# Fitting a minibinder to a LysR family regulator

A lone tryptophan sits on a strand of our target, a LysR family transcriptional regulator from Methylobacterium. Its broad ring belongs to a site made mostly of strands and loops, with leucines, alanines and glutamines for company.

Here is the target: MATIAILIGTQAGARLLAAASEREAALSAETFLLRLPVRTLPAPLWVQCADPAVSGRLTGYLNALQDEQVRERDARVRRA

And here is the starting design, a helical minibinder of 65 residues: SMIEEYKAYSKEELKEMISLFGERIAELENQLAALPEGSPKYEKTLADYETVKEWKSETVEVLNA

The two are predicted to dock like this:
């Protein structure tokens, strides 16, 4: 039962997903981010849906998560 | 090129993607208007904008194929 169409954009392309709520959209987008090879980050990640406020919140959430992934990767490289 | 990947979507899904790409383009245009031309952030945003325009065009091409 999908109620929100979202478009998740990366450097490689865009993917249309359906989500039942903003929270489920955030989980889907996070799952997509976590599957990306860490070496390819930071990538131009964004989320777009019909509601611009929701789009902004989801994009901001993904960018914050990406920043954390990059910091953890860089910390690991420095220890090695 | 996203054309082969977009062929897997239905016509209704392609129309939705085109609409959402359009909204993303408008948002990027708003961001560009607020940024100092030539700044690093402006240049990055401009590159993203051009990329999304290309993807929208490819999606339209698949819809009309």
């Amino acid at each position: 039962m999908a109620t929100i169409a979202i478009l998740i954009g990366t450097q490689a392309g865009a993917r249309l997903l359906a989500a039942a709520s903003e929270r489920e959209a955030a989980l889907s987008a996070e799952t997509f981010l976590l599957r990306l090879p860490v070496r390819t980050l930071p990538a131009p990640l964004w989320v777009q849906c019909a509601d611009p406020a929701v789009s902004g919140r989801l994009t901001g959430y993904l960018n914050a998560l990406q920043d954390e992934q990059v910091r953890e990767r860089d910390a690991r490289v420095r220890r090695a | 090129s996203m054309i082969e990947e977009y062929k897997a979507y239905s016509k209704e899904e392609l129309k939705e993607m085109i609409s959402l790409f359009g909204e993303r383009i408008a948002e990027l245009e708003n961001q560009l208007a607020a940024l100092p031309e030539g700044s690093p952030k402006y240049e990055k945003t401009l590159a993203d904008y051009e990329t999304v325009k290309e993807w929208k065009s490819e999606t339209v091409e698949v819809l009309n194929a």

The tryptophan is target W46. The binder's second helix lies across the strands around it, with further contacts from the first and third helices and a loop. Each trial mutates the working design, meaning the best binder so far, and is compared with it. All structures and outcomes here are computed predictions rather than measurements.

## Around target L16 and W46

Does the E13R variant outperform the starting design?

Result: No, it is predicted to underperform by a wide margin. Binder E13, on the second helix, rests against target L16, and with arginine there the binder cannot be placed reliably. The reversed charge or the longer side chain may be responsible, though a contact with leucine does not tell us which.

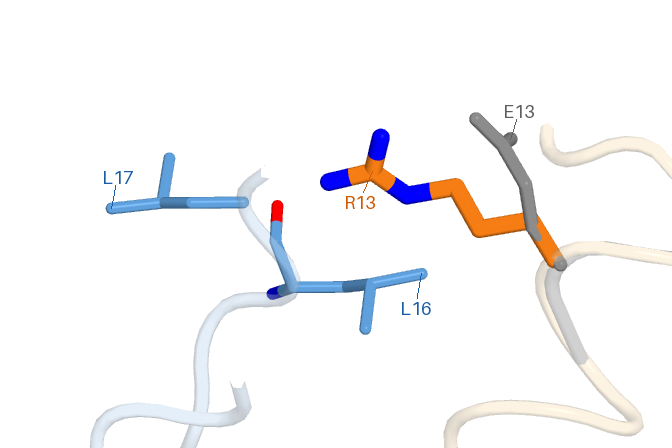
E13R beside target L16 and L17, with the variant laid onto the earlier design's pose, the old side chain gray, the new one orange and target residues blue. These views use one predicted model apiece and draw its polar contacts as dashes; the discussion ignores those that don't recur across predictions.

Suppose we introduce D48E: what happens to binding?

Result: Predicted binding stays about the same. Binder D48, on the third helix, has no consistent partner on the target, and glutamate, one carbon longer, only grazes target W46. A little more reach with the same charge seems to add nothing useful, and the mutation is not kept.

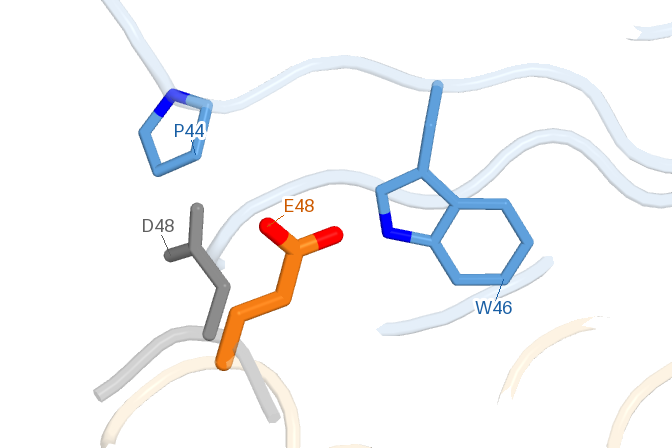
D48E near target P44 and W46.

## The second helix across the strands

Does L20A+E23Q weaken or strengthen binding?

Result: It sharply weakens predicted binding. Binder L20 nestles among target A5, I6, L7, Q48 and C49, while binder E23 leans on Q48. The double mutant has no dependable placement. Alanine removes most of a hydrophobic side chain and glutamine removes a charge, but this trial alone cannot divide the blame.

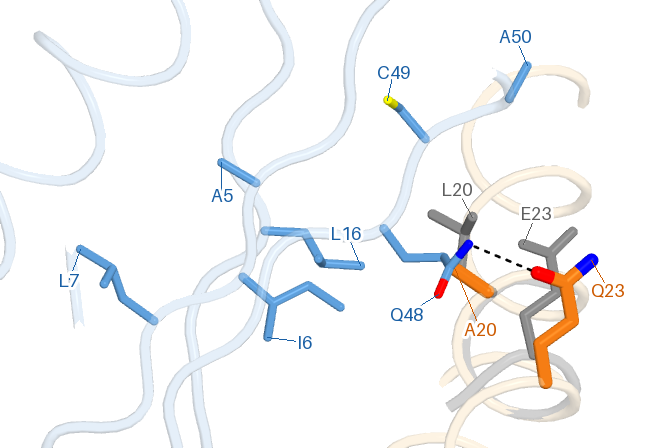
L20A+E23Q with target A5, I6, L7, Q48, C49 and A50.

Does L20I+R24K outperform the working design?

Result: No, it is expected to bind far less well. Binder L20 spans two target strands, and R24, a helical turn along, lies against target W46 and Q48. After the swaps, the binder's position becomes uncertain. Both look conservative, yet isoleucine branches closer to the backbone and lysine lacks arginine's flat guanidinium group. Either change, or both, could spoil the fit.

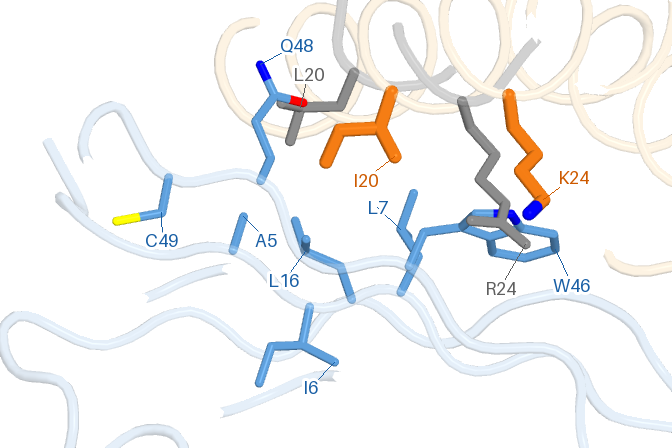
L20I+R24K among target residues including L7, W46, Q48 and C49.

What happens to binding if we introduce L20A by itself?

Result: Modelled binding decreases. No reliable arrangement replaces the one in which leucine touches target A5, I6, L7, Q48 and C49. With the mutation isolated, we can infer that a methyl group is too little to cover this largely nonpolar patch.

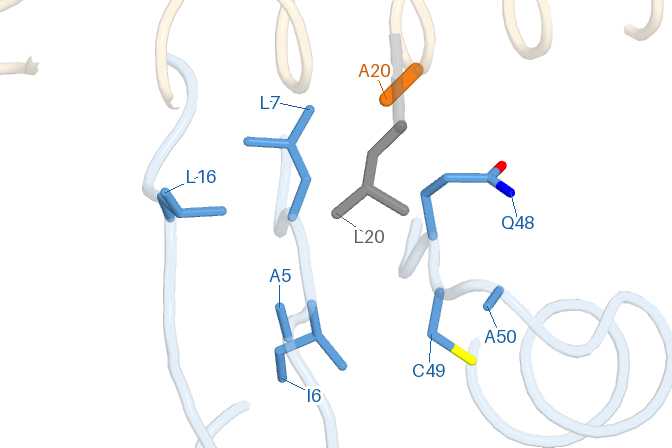
L20A facing target A5, I6, L7, Q48 and C49.

Does F21H weaken or strengthen binding?

Result: It greatly weakens computed binding. Binder F21 sits against target L7, A14 and W46, whereas the histidine variant finds no convincing position. Histidine keeps a ring, but a smaller, more polar one, whose nitrogens probably lack partners among these hydrophobic side chains.

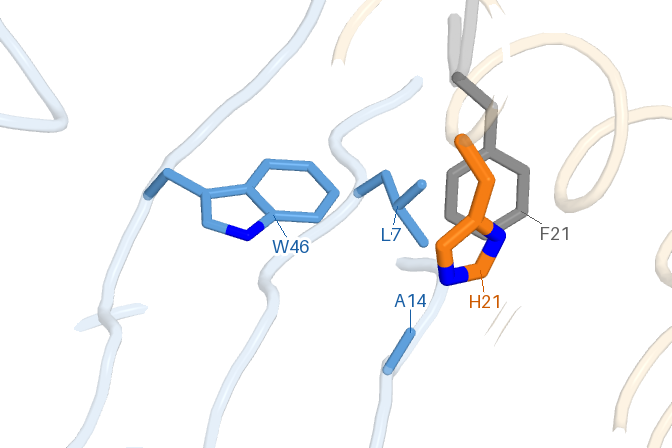
F21H with target L7, A14 and W46.

Does E23Q alone outperform the working design, which is still the starting sequence?

Result: Yes, it is predicted to outperform it. Glutamine keeps the contact with target Q48, adds one with A50 and forms a hydrogen bond to the A50 backbone. Its amide can donate a hydrogen bond, as charged glutamate cannot, which plausibly explains the gain. Notice that this helpful mutation was hidden when paired with L20A. E23Q joins the working design.

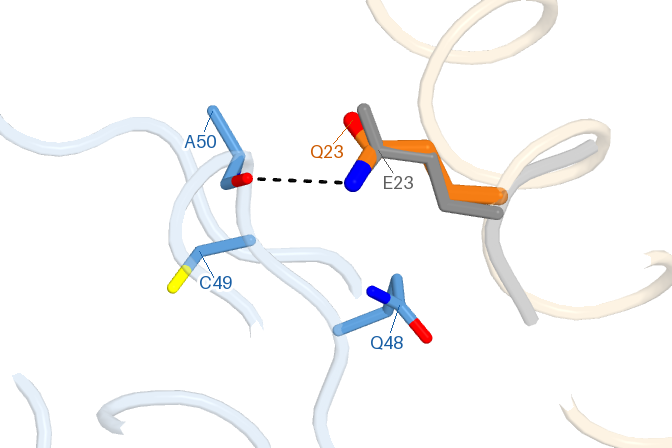
E23Q beside target Q48, C49 and A50.

Suppose we now introduce E13I: how does binding respond?

Result: Predicted binding falls steeply. Binder E13 touches target L16, so a hydrophobic replacement might seem a natural match, but the variant has no trustworthy placement. Like arginine, isoleucine removes the negative charge, which may matter in a way the contacts do not reveal.

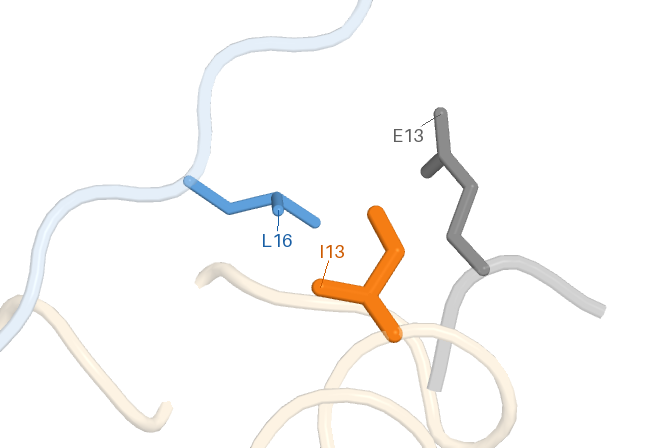
E13I next to target L16.

Does L20N weaken or strengthen binding?

Result: It weakens modelled binding severely. In the working design, binder L20 contacts target I6, L7, Q48 and C49, and with asparagine the complex is no longer well defined. Asparagine branches as leucine does but is polar, and burying an amide without partners is costly. This position appears to need hydrophobic bulk.

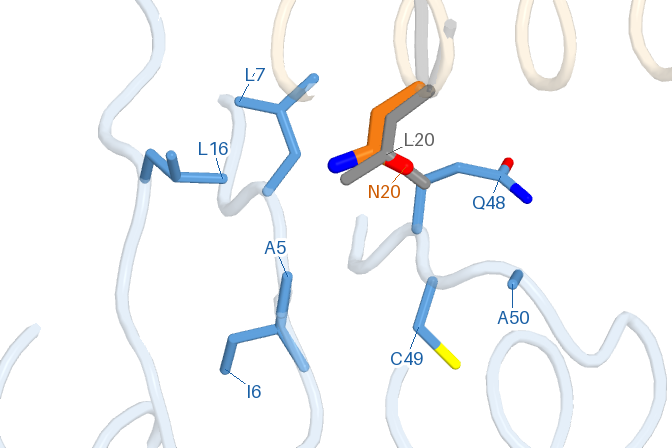
L20N, laid onto the earlier design's pose, with target I6, L7, Q48 and C49 among the residues shown.

## The flanking helices and the loop

Does the D48M variant outperform the working design?

Result: Yes, its predicted binding is better. Binder D48 only brushes target P44, whereas methionine settles against Q11, P44 and W46. A flexible, uncharged side chain probably suits the proline and tryptophan rings, which would also explain why glutamate's extra length made little difference. D48M is carried forward alongside E23Q.

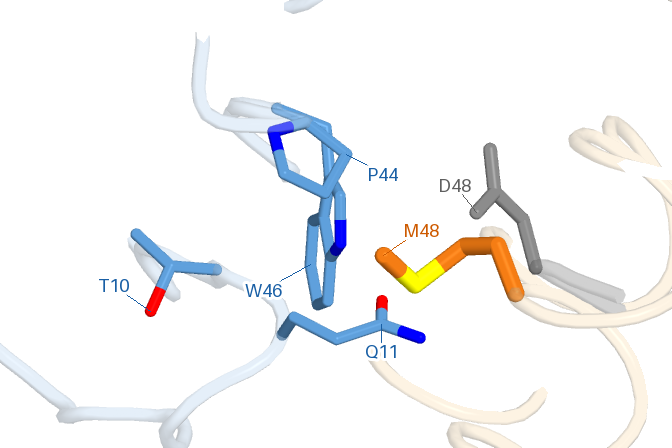
D48M with target T10, Q11, P44 and W46.

What happens to binding if we introduce M2Q?

Result: Computed binding decreases. Binder M2, on the first helix, covers target G13 and A14, while glutamine retains only G13. These small residues offer backbone and a methyl group, a surface that nonpolar methionine seems to fit better. M2 stays.

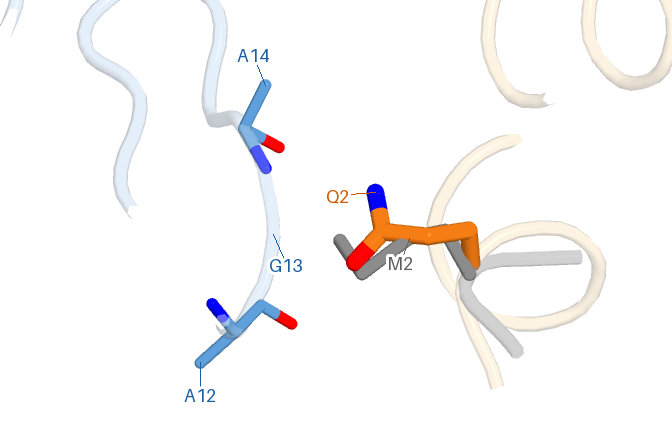
M2Q near target A12, G13 and A14.

Does Y9E weaken or strengthen binding?

Result: It is predicted to weaken binding a great deal. Binder Y9, in the loop after the first helix, both presses against target L16 and hydrogen bonds to its backbone. The glutamate variant cannot be positioned with confidence. It has neither the ring nor the hydroxyl donor, and either loss could matter.

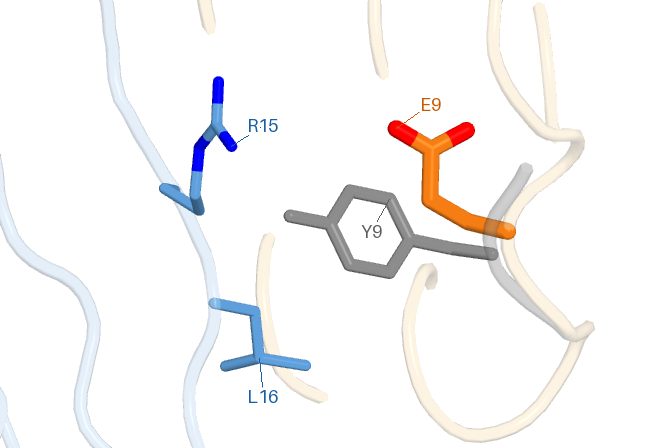
Y9E, laid onto the earlier design's pose, beside target R15 and L16.

## The rim near target A5 and Q11

Does E16I+T51S outperform the working design?

Result: Yes, it is expected to bind better. On the second helix, binder E16 rests on target A5, while isoleucine lightly touches A5 and L16. On the third, binder T51 skims target Q11, while serine makes no lasting contact. Elsewhere, binder L20 picks up target I6, and binder F21 and W55 lose touch with target W46.

These mixed shifts do not clearly explain the gain, and neither mutation can take the credit alone. Both enter the working design, joining E23Q and D48M.

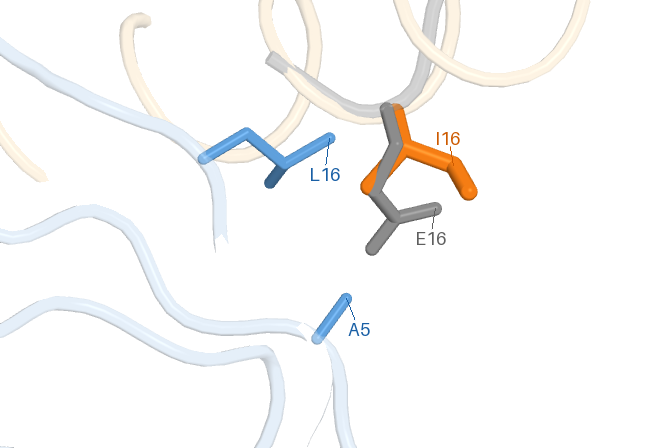
E16I with target A5 and L16.

## Along the strands, from target Q48 to L16

Suppose we introduce Q23V: what happens to binding?

Result: Predicted binding decreases. Valine still meets target Q48, but gives up glutamine's contact and backbone hydrogen bond with A50. Binder M48 gains target Q11, while binder L20 and V52 lose target Q48 and W46, respectively. As with glutamate here, the likely shortcoming is the lack of a donor that reaches A50, so Q23 stays.

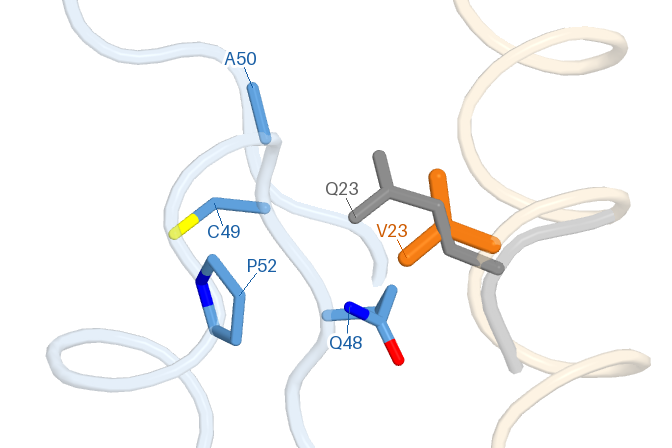
Q23V with target Q48, C49, A50 and P52.

Does R24M weaken or strengthen binding?

Result: It weakens modelled binding drastically. In the working design, binder R24 lies against target W46 and Q48 and hydrogen bonds to Q48 and the V47 backbone. Methionine preserves the packing but neither bond.

The neighbours shift too. Binder Q23 trades its hydrogen bond to target A50 for one to Q48, and binder L20 loses target I6. Binder E27 and L28 gain contact with target W46 as M48 loses it. Packing apparently cannot replace the bonds of the guanidinium group, a group the earlier lysine variant also lacks.

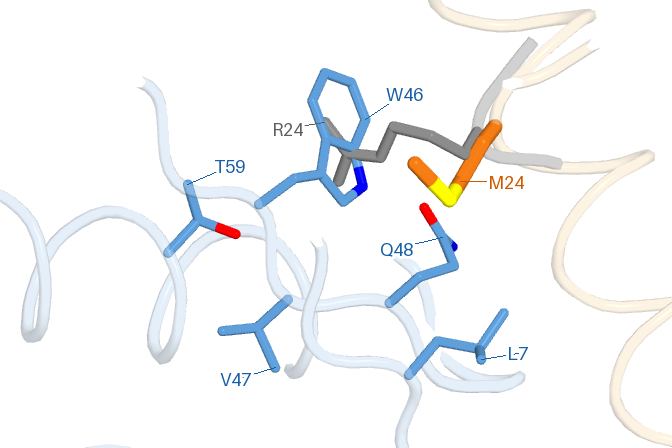
R24M with target L7, W46, V47, Q48 and T59.

Does the E13W variant outperform the working design?

Result: No, it is predicted to underperform badly. Tryptophan keeps the contact with target L16 and adds A5 and A18, so the contacts do not account for the drop. Arginine, isoleucine and tryptophan all fare poorly here, suggesting that glutamate's charge or shape matters more than the surface it covers.

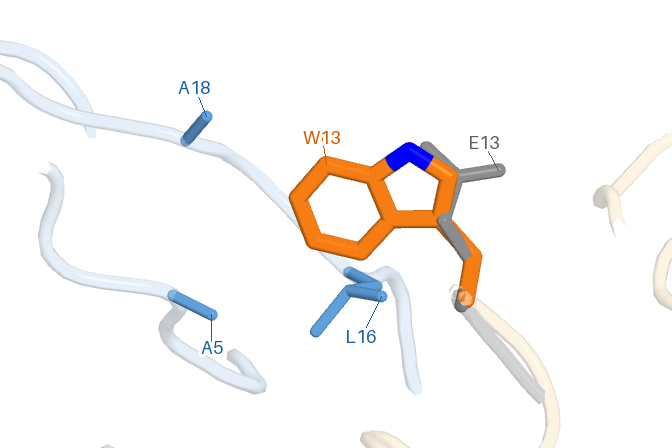
E13W beside target A5, L16 and A18.

## The whole interface

The best design overall carries E16I+E23Q+D48M+T51S. It is predicted to bind far better than the starting design, and its interface is modelled with confidence.

Its sequence is: SMIEEYKAYSKEELKIMISLFGQRIAELENQLAALPEGSPKYEKTLAMYESVKEWKSETVEVLNA

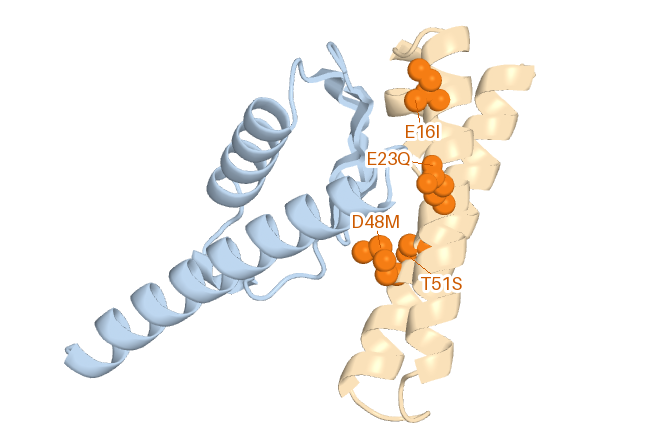
The final complex, with the target pale blue, the binder pale orange and side chains that differ from the start as orange spheres.

So what does this target want from a binder? The predictions favor a hydrophobic centre on the second helix, where binder L20 and F21, with the untested M17, cover target L7 and its neighbours. Beside that centre they favor long hydrogen bond donors: Q23 for the target's A50 backbone, and R24 for its V47 backbone and Q48.

Around the edges, they favor flexible nonpolar side chains, with binder M48 against target P44 and W46 and binder M2 over target G13. Near target L16, they favor keeping binder Y9 and E13. Binder I16 and S51 are supported only as a pair.

They argue against small or polar residues at binder position 20, histidine at 21, and giving up the donors at 23 and 24. They also warn against replacing E13, even with a side chain that touches more of the target.